# A nanobody against a phage distal tail protein

The target is a phage distal tail protein from Paeniclostridium sordellii.

Target sequence: MQIHYYLFSMVKPFEVYFKDRNLRFKCVLNGNSDQPSLRQIRGRLQLSFIGYNIENEVIETITNGVSSKTINGEGNTKVPVVLEITPTIDMIDLKITGLSEDPIIVKNLKGNKTIVINGIEGMVTQDGINKFDDTDMWEFPFLVPGDNLITLSKNTCNIKIKYNPRFI

Starting nanobody, numbered sequentially rather than by an antibody scheme: EVQLAESGGGLVEPGGSLRLSCAASGRIFSILFMGWGRQAPGKQRELVATIFSTGNINYVDSVKGRFTISRDNAKNTVYLQMNSLKPEDTAVYYCNAFYFDIDGDFGLSWGQGTQVTVSS

Structure prediction before any mutation:
């Protein structure tokens, strides 16, 4: 019964690998987060999981000189994104629309220094240093299925938008 | 659908304290993060404090040392302890959650908001 105890002590998301399909999933146990139920009748264990395929990361780019792009979000549900912003010059701010309901404003941008806004882990960093205070945002970034029109207040950045599409 | 219920707002004098709470209910499987945002009159809405399931906590500089976010995972409830309140903290405060539901969908929900007024 060590498997049951070990699984119940896992409060964090975990990876599941289906070797015969060569698929990986990042999953959580499906149930009440505090008290998962187990039924031990005739030695059977029933678990439910929800997750998404992490082997299908999609990277969209907006290159220096471009101030808008339409991204067709793959999948059938909303997903968090990791946003990487590398300005080519020092900038007071950059306003980004289309990755959340409200604009995301990033301040104090330094040329050739990448700011990472990680909507999965809840971090805003530059060179590993917390830069959350250099953002003015209502929500961490996400994409919706279908067209997402991304606009930038300036065209002096290289931007990567990383996400894992999800089908449910 | 997941519902968020805020409480604890009100009128308080400068230097005072309030404790906001927000309970998430409904078909929740797990919560990626909960947090508090605010919108002051004539200003854009902003996140004030967030707490992620990874353990990461964020605050805007204007509230660091005065506000403390915490959560009770058993109750799917987030709290915002607001001390040393200033007139510039006057705003409608909204609770939010980004979560998995029972059906495997990701959801993002906002509460209806609770008014916090700091005036003398």
């Amino acid at each position: 019964m060590q498997i049951h105890y070990y699984l119940f002590s896992m409060v964090k998301p975990f990876e599941v690998y289906f070797k015969d399909r060569n698929l990986r999933f990042k999953c959580v146990l499906n149930g009440n987060s505090d008290q998962p139920s187990l039924r031990q009748i005739r030695g059977r264990l029933q678990l439910s999981f929800i997750g998404y395929n992490i082997e299908n990361e999609v990277i969209e780019t907006i290159t220096n000189g471009v101030s808008s792009k339409t991204i067709n979000g793959e999948g059938n549900t909303k997903v968090p994104v990791v946003l990487e912003i590398t300005p080519t010059i020092d900038m007071i701010d950059l306003k980004i629309t289309g990755l959340s309901e409200d604009p995301i404003i990033v301040k104090n941008l330094k040329g050739n220094k990448t700011i990472v806004i990680n909507g999965i882990e809840g971090m805003v960093t530059q060179d590993g240093i917390n830069k959350f205070d250099d953002t003015d945002m209502w929500e961490f970034p996400f994409l919706v299925p279908g067209d997402n029109l991304i606009t930038l207040s300036k065209n002096t950045c290289n931007i990567k938008i990383k996400y894992n599409p999800r089908f449910i | 659908e997941v519902q968020l219920a805020e409480s604890g707002g009100g009128l308080v004098e400068p230097g005072g304290s309030l404790r906001l709470s927000c309970a998430a209910s409904g078909r929740i499987f797990s919560i990626l993060f909960m947090g508090w945002g605010r919108q002051a009159p004539g200003k854009q809405r902003e996140l004030v404090a967030t707490i992620f399931s990874t353990g990461n906590i964020n605050y805007v500089d204007s509230v660091k040392g005065r506000f403390t976010i915490s959560r009770d995972n058993a109750k799917n409830t987030v709290y915002l302890q607001m001390n040393s309140l200033k007139p510039e903290d006057t705003a409608v405060y909204y609770c939010n959650a980004f979560y998995f539901d029972i059906d495997g969908d990701f959801g993002l929900s906002w509460g209806q908001g609770t008014q916090v007024t700091v005036s003398s």

All structures and binding effects described here are computed predictions, not experimental measurements.

## CDR3 and the target's strands

The first mutation, F100->E in CDR3, is expected to enhance affinity over the starting design. The phenylalanine rests against V28 and I50 in the target's strands, whereas the glutamate forms salt bridges with target K26 and R166 and a hydrogen bond to target Y52. Binder F29 loses its contacts with target L29, N30 and I50, but pairing with the nearby positive charges appears to be worth more than the lost packing. This mutant becomes the reference, the design on which further mutations are made and against which they are judged.

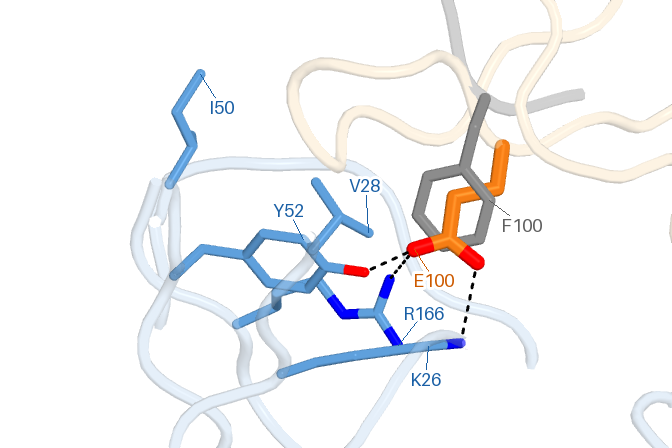
F100->E, with the old side chain in gray, the new one in orange, and target K26, V28, I50, Y52 and R166 in blue. In every panel, a dashed line is a polar contact in that particular model; the discussion ignores those that don't recur across predictions.

With G104->V, also in CDR3, the modelled interaction is essentially unchanged. The glycine only grazes the target, while the valine leans on target Y52 and hydrogen-bonds through its backbone to target R166. Binder W110 also gains a hydrogen bond to target E139, but binder E100 loses its salt bridge with target K26. The gains and the loss may simply cancel, and the reference keeps G104.

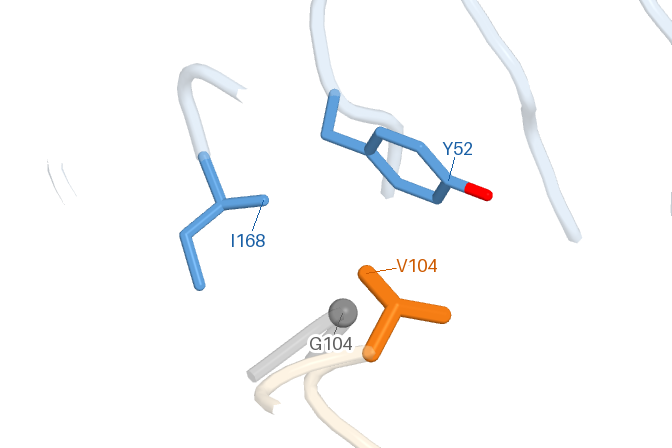
G104->V beside target Y52 and I168.

## CDR2 along target E121, G122 and F132

The CDR2 mutant N58->Y underperforms the reference in silico by a wide margin. The asparagine hydrogen-bonds to the backbone of target G122 and lies against target F132. With tyrosine, the nanobody cannot be placed reliably on the target, so there are no new contacts to interpret. A plausible reading is that a short amide fits here and a large ring cannot reproduce its geometry. N58 stays.

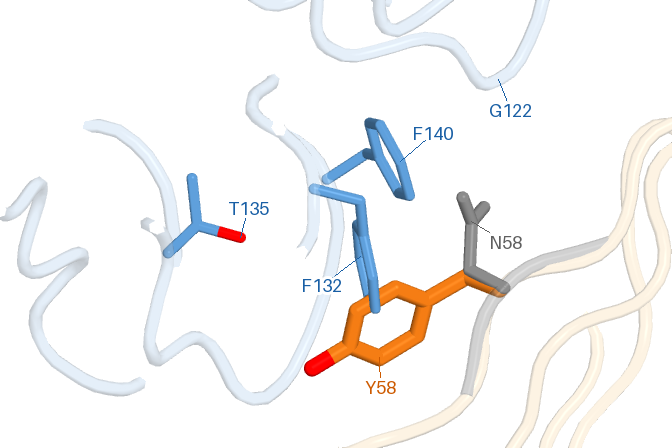
N58->Y, with the mutant laid onto the reference pose near target G122, F132, T135 and F140.

Binder F52->Y, in the same loop, is expected to reduce affinity. The phenylalanine nestles among target I120, E121, G122 and F140, and of these the tyrosine keeps only E121. The added hydroxyl probably finds neither room nor a partner at this site and displaces the ring. The reference keeps its phenylalanine.

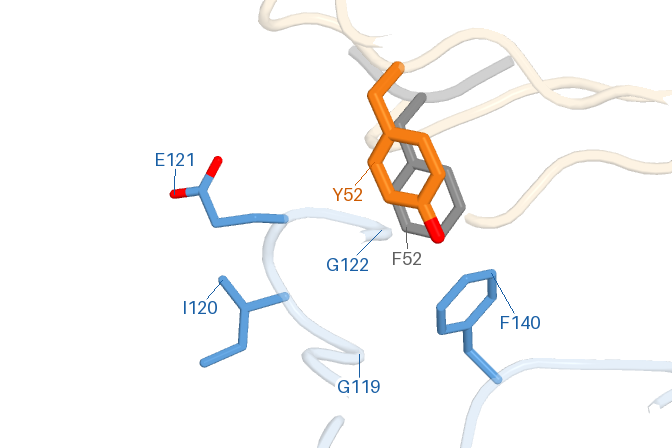
Binder F52->Y among target G119, I120, E121, G122 and F140.

T54->N in CDR2 makes no appreciable difference to predicted affinity. The threonine hydrogen-bonds to the backbone of target E121, and the asparagine holds no lasting contact with the target. That hydrogen bond therefore seems to contribute little on balance. The mutation is not carried forward.

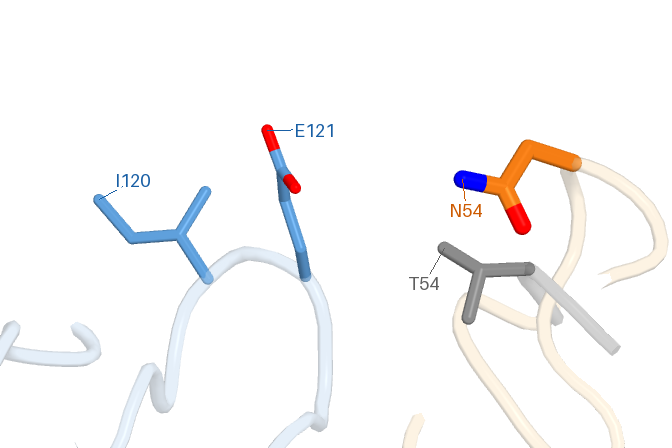
T54->N next to target I120 and E121.

At the end of CDR2, Y59->W performs on a par with the reference in silico. Tyrosine and tryptophan both merely brush target F132 and D133, so the larger ring apparently finds no extra surface to bury. Y59 is retained.

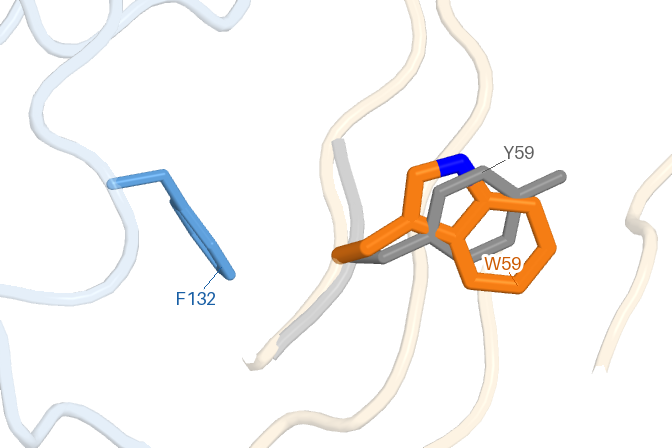
Y59->W near target F132, with the reference binder laid onto the mutant's pose.

With N58->H, the modelled interaction gets much weaker. As with tyrosine, no dependable binding arrangement emerges to compare with the asparagine's hold on the target's G122 backbone and F132 ring. Histidine is smaller than tyrosine and can both donate and accept hydrogen bonds, which suggests that polarity alone is not enough and that the amide's shape and reach matter. The reference again keeps N58.

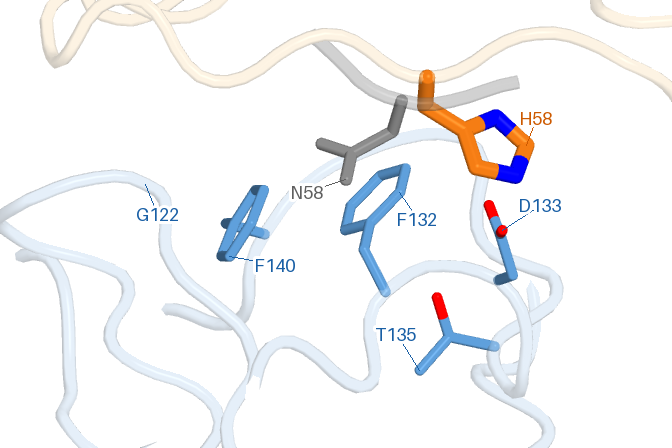
N58->H with target G122, F132, D133, T135 and F140.

## CDR3 and CDR1 around target K78 and P80

The CDR3 mutant L108->A outperforms the reference in silico. The leucine sits against target E139, while the alanine makes only glancing contact with target K78 and E139. No new interaction accounts for the gain. One possibility is that a bulky hydrocarbon is a poor neighbour for these charged residues, and that trimming it gives them better access to water. This mutant, carrying E100 and A108, becomes the reference.

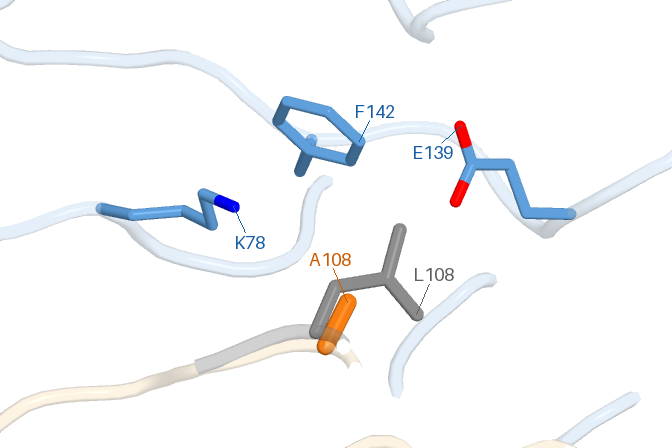
L108->A near target K78, E139 and F142.

F98->D, also in CDR3, weakens the modelled interaction. The phenylalanine covers target K78 and P80, and the aspartate finds no stable partner. Binder F106 also loses its backbone hydrogen bond to target T77 and its packing against target R166, although binder F29 and E100 pick up contacts with target Y52 and R166, respectively. A nearby lysine does not guarantee a salt bridge: the proline ring and the lysine's hydrocarbon stem probably offer a surface better suited to an aromatic residue. F98 stays.

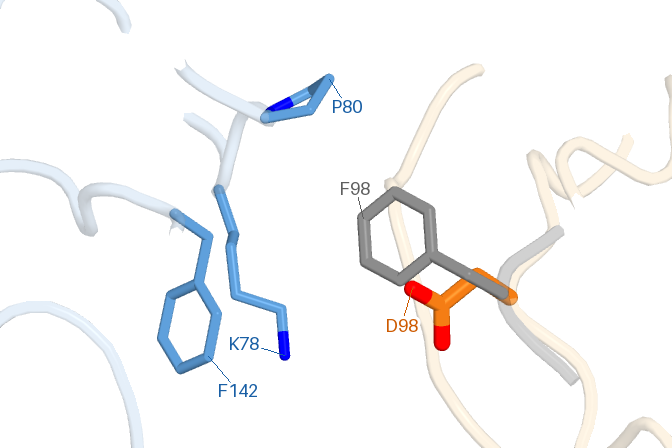
F98->D with target K78, P80 and F142.

In CDR1, L32->Y is expected to reduce affinity. The leucine touches target P80, whereas the tyrosine, despite its size, settles against nothing on the target. The long, rigid ring probably cannot use the space that the branched leucine fills, and the mutation is dropped.

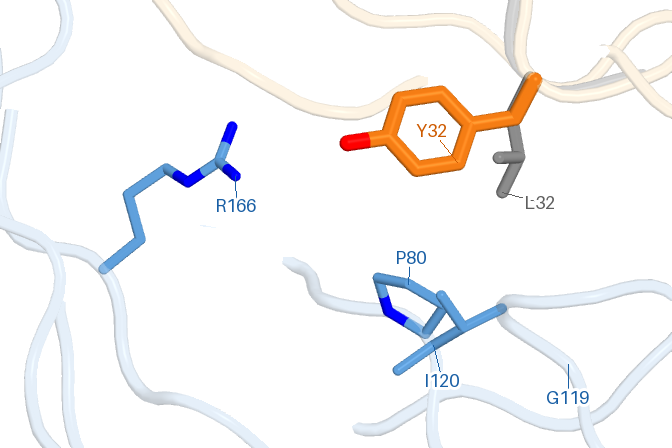
L32->Y with target P80, G119, I120 and R166.

## CDR2 and CDR3 at target E121 and T77

The CDR2 mutant N56->R underperforms in silico. Both side chains lie against target M123, but only the asparagine hydrogen-bonds to the backbone of target E121. Neighbouring binder T54 loses its own hold on E121, and binder F106 loses its backbone bond to target T77, while binder W110 gains some packing with target E139. Arginine seems too long to make the close backbone contact and may unsettle the loop around it. N56 is kept.

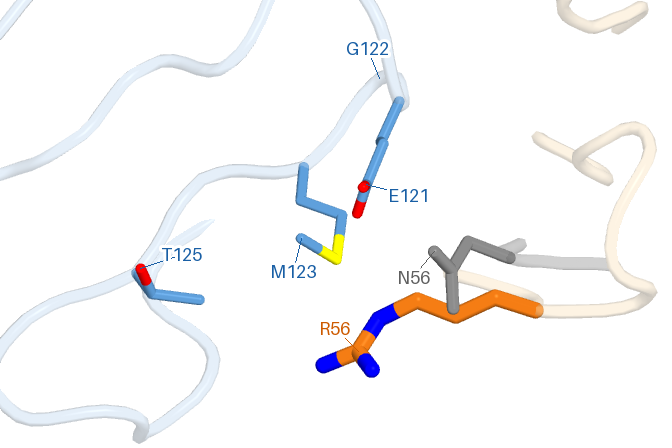
N56->R beside target E121, G122, M123 and T125.

Predicted affinity holds roughly steady with F106->I in CDR3. The isoleucine preserves the backbone hydrogen bond to target T77 and the packing against target K78 and R166, but gives up the phenylalanine's contacts with target V79 and P80. A smaller hydrophobic residue apparently does enough here, though it brings no advantage, so F106 remains.

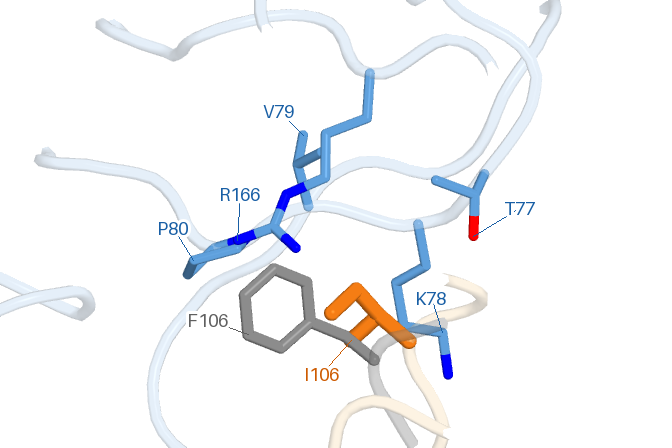
F106->I among target T77, K78, V79, P80 and R166.

Y59->F in CDR2 leaves the modelled interaction about where it is. With or without its hydroxyl, the ring only skims target F132 and D133. Together with the tryptophan result, this suggests a peripheral position that is indifferent to which aromatic it carries. The reference is unchanged.

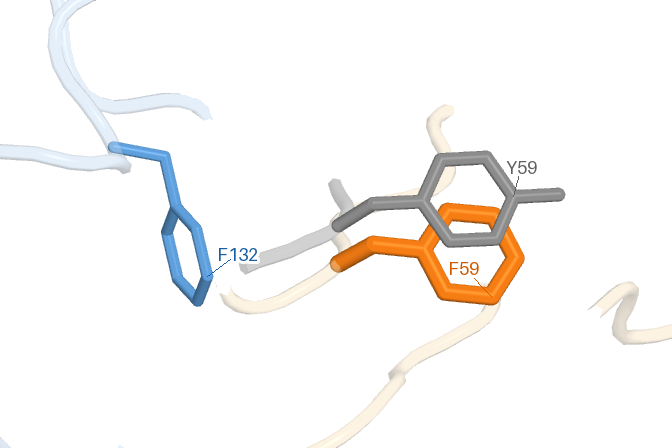
Y59->F next to target F132.

The CDR2 mutant T54->V roughly matches the reference in silico. Valine has nearly the shape of threonine and still rests on target E121, but it has no hydroxyl to bond to that residue's backbone. As with asparagine at this position, the hydrogen bond looks dispensable. T54 stays.

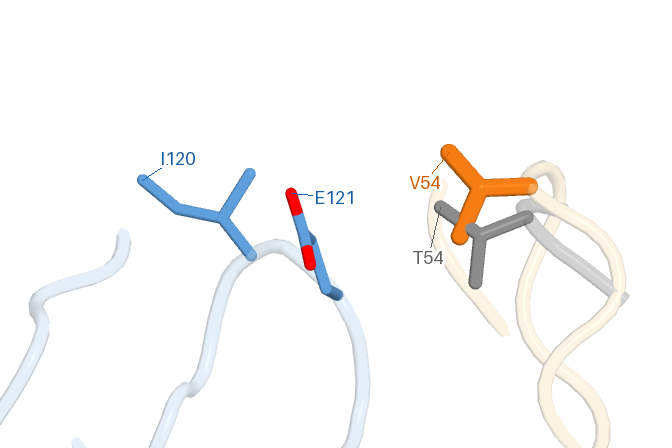
T54->V beside target I120 and E121.

## CDR1 facing target F140

F33->Y in CDR1 is expected to enhance affinity greatly. The phenylalanine scarcely reaches target F140, whereas the tyrosine packs against it and hydrogen-bonds to its backbone. The hydroxyl is the only chemical difference, and it likely anchors a ring that was otherwise underused. The same substitution is unfavourable at binder position 52, where the ring is already well seated and the hydroxyl gains no bond. This mutant becomes the reference.

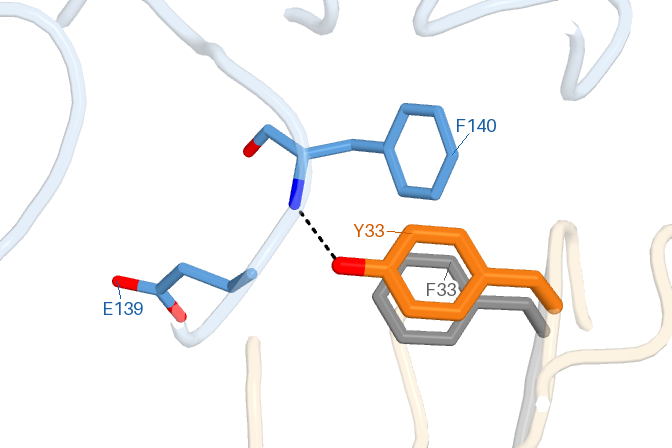
F33->Y with target E139 and F140.

## The interface as a whole

The best design of the run combines F33->Y, F100->E and L108->A. It far outperforms the starting nanobody in silico, and its interface is predicted with confidence.

Final sequence: EVQLAESGGGLVEPGGSLRLSCAASGRIFSILYMGWGRQAPGKQRELVATIFSTGNINYVDSVKGRFTISRDNAKNTVYLQMNSLKPEDTAVYYCNAFYEDIDGDFGASWGQGTQVTVSS

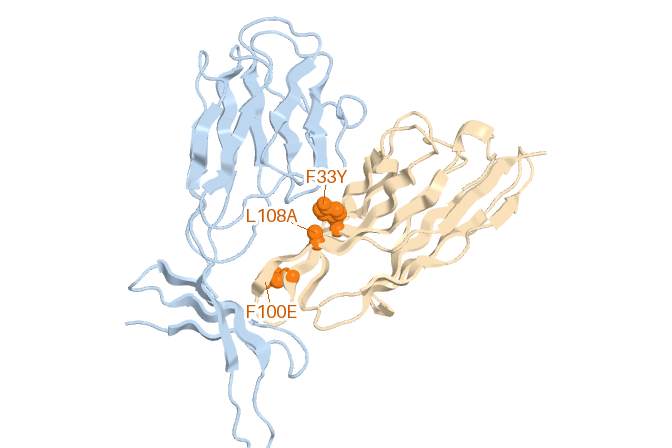
The final complex, with the target in pale blue, the binder in pale orange and the mutated side chains Y33, E100 and A108 as orange spheres.

The predictions favor a binder that meets this target's backbone with polar groups of suitable reach: Y33 at target F140, N56 at target E121 and N58 at target G122. They also favor an acid at binder position 100, paired with target K26 and R166. Hydrophobic side chains supply the packing, with F52 against target I120 to G122 and F140, and L32 and F98 around target P80. The framework adds contacts that no mutant tests, including R45 with target D102 and L47, Y94 and W110 around target W138.

At binder position 108, the predictions prefer a small alanine to leucine, while positions 54, 59, 104 and 106 tolerate the substitutions tried without benefiting from them. The changes to avoid are an aromatic ring at 58 above all, followed by a tyrosine at 32 or 52, a long basic side chain at 56, and an acid in place of the ring at 98.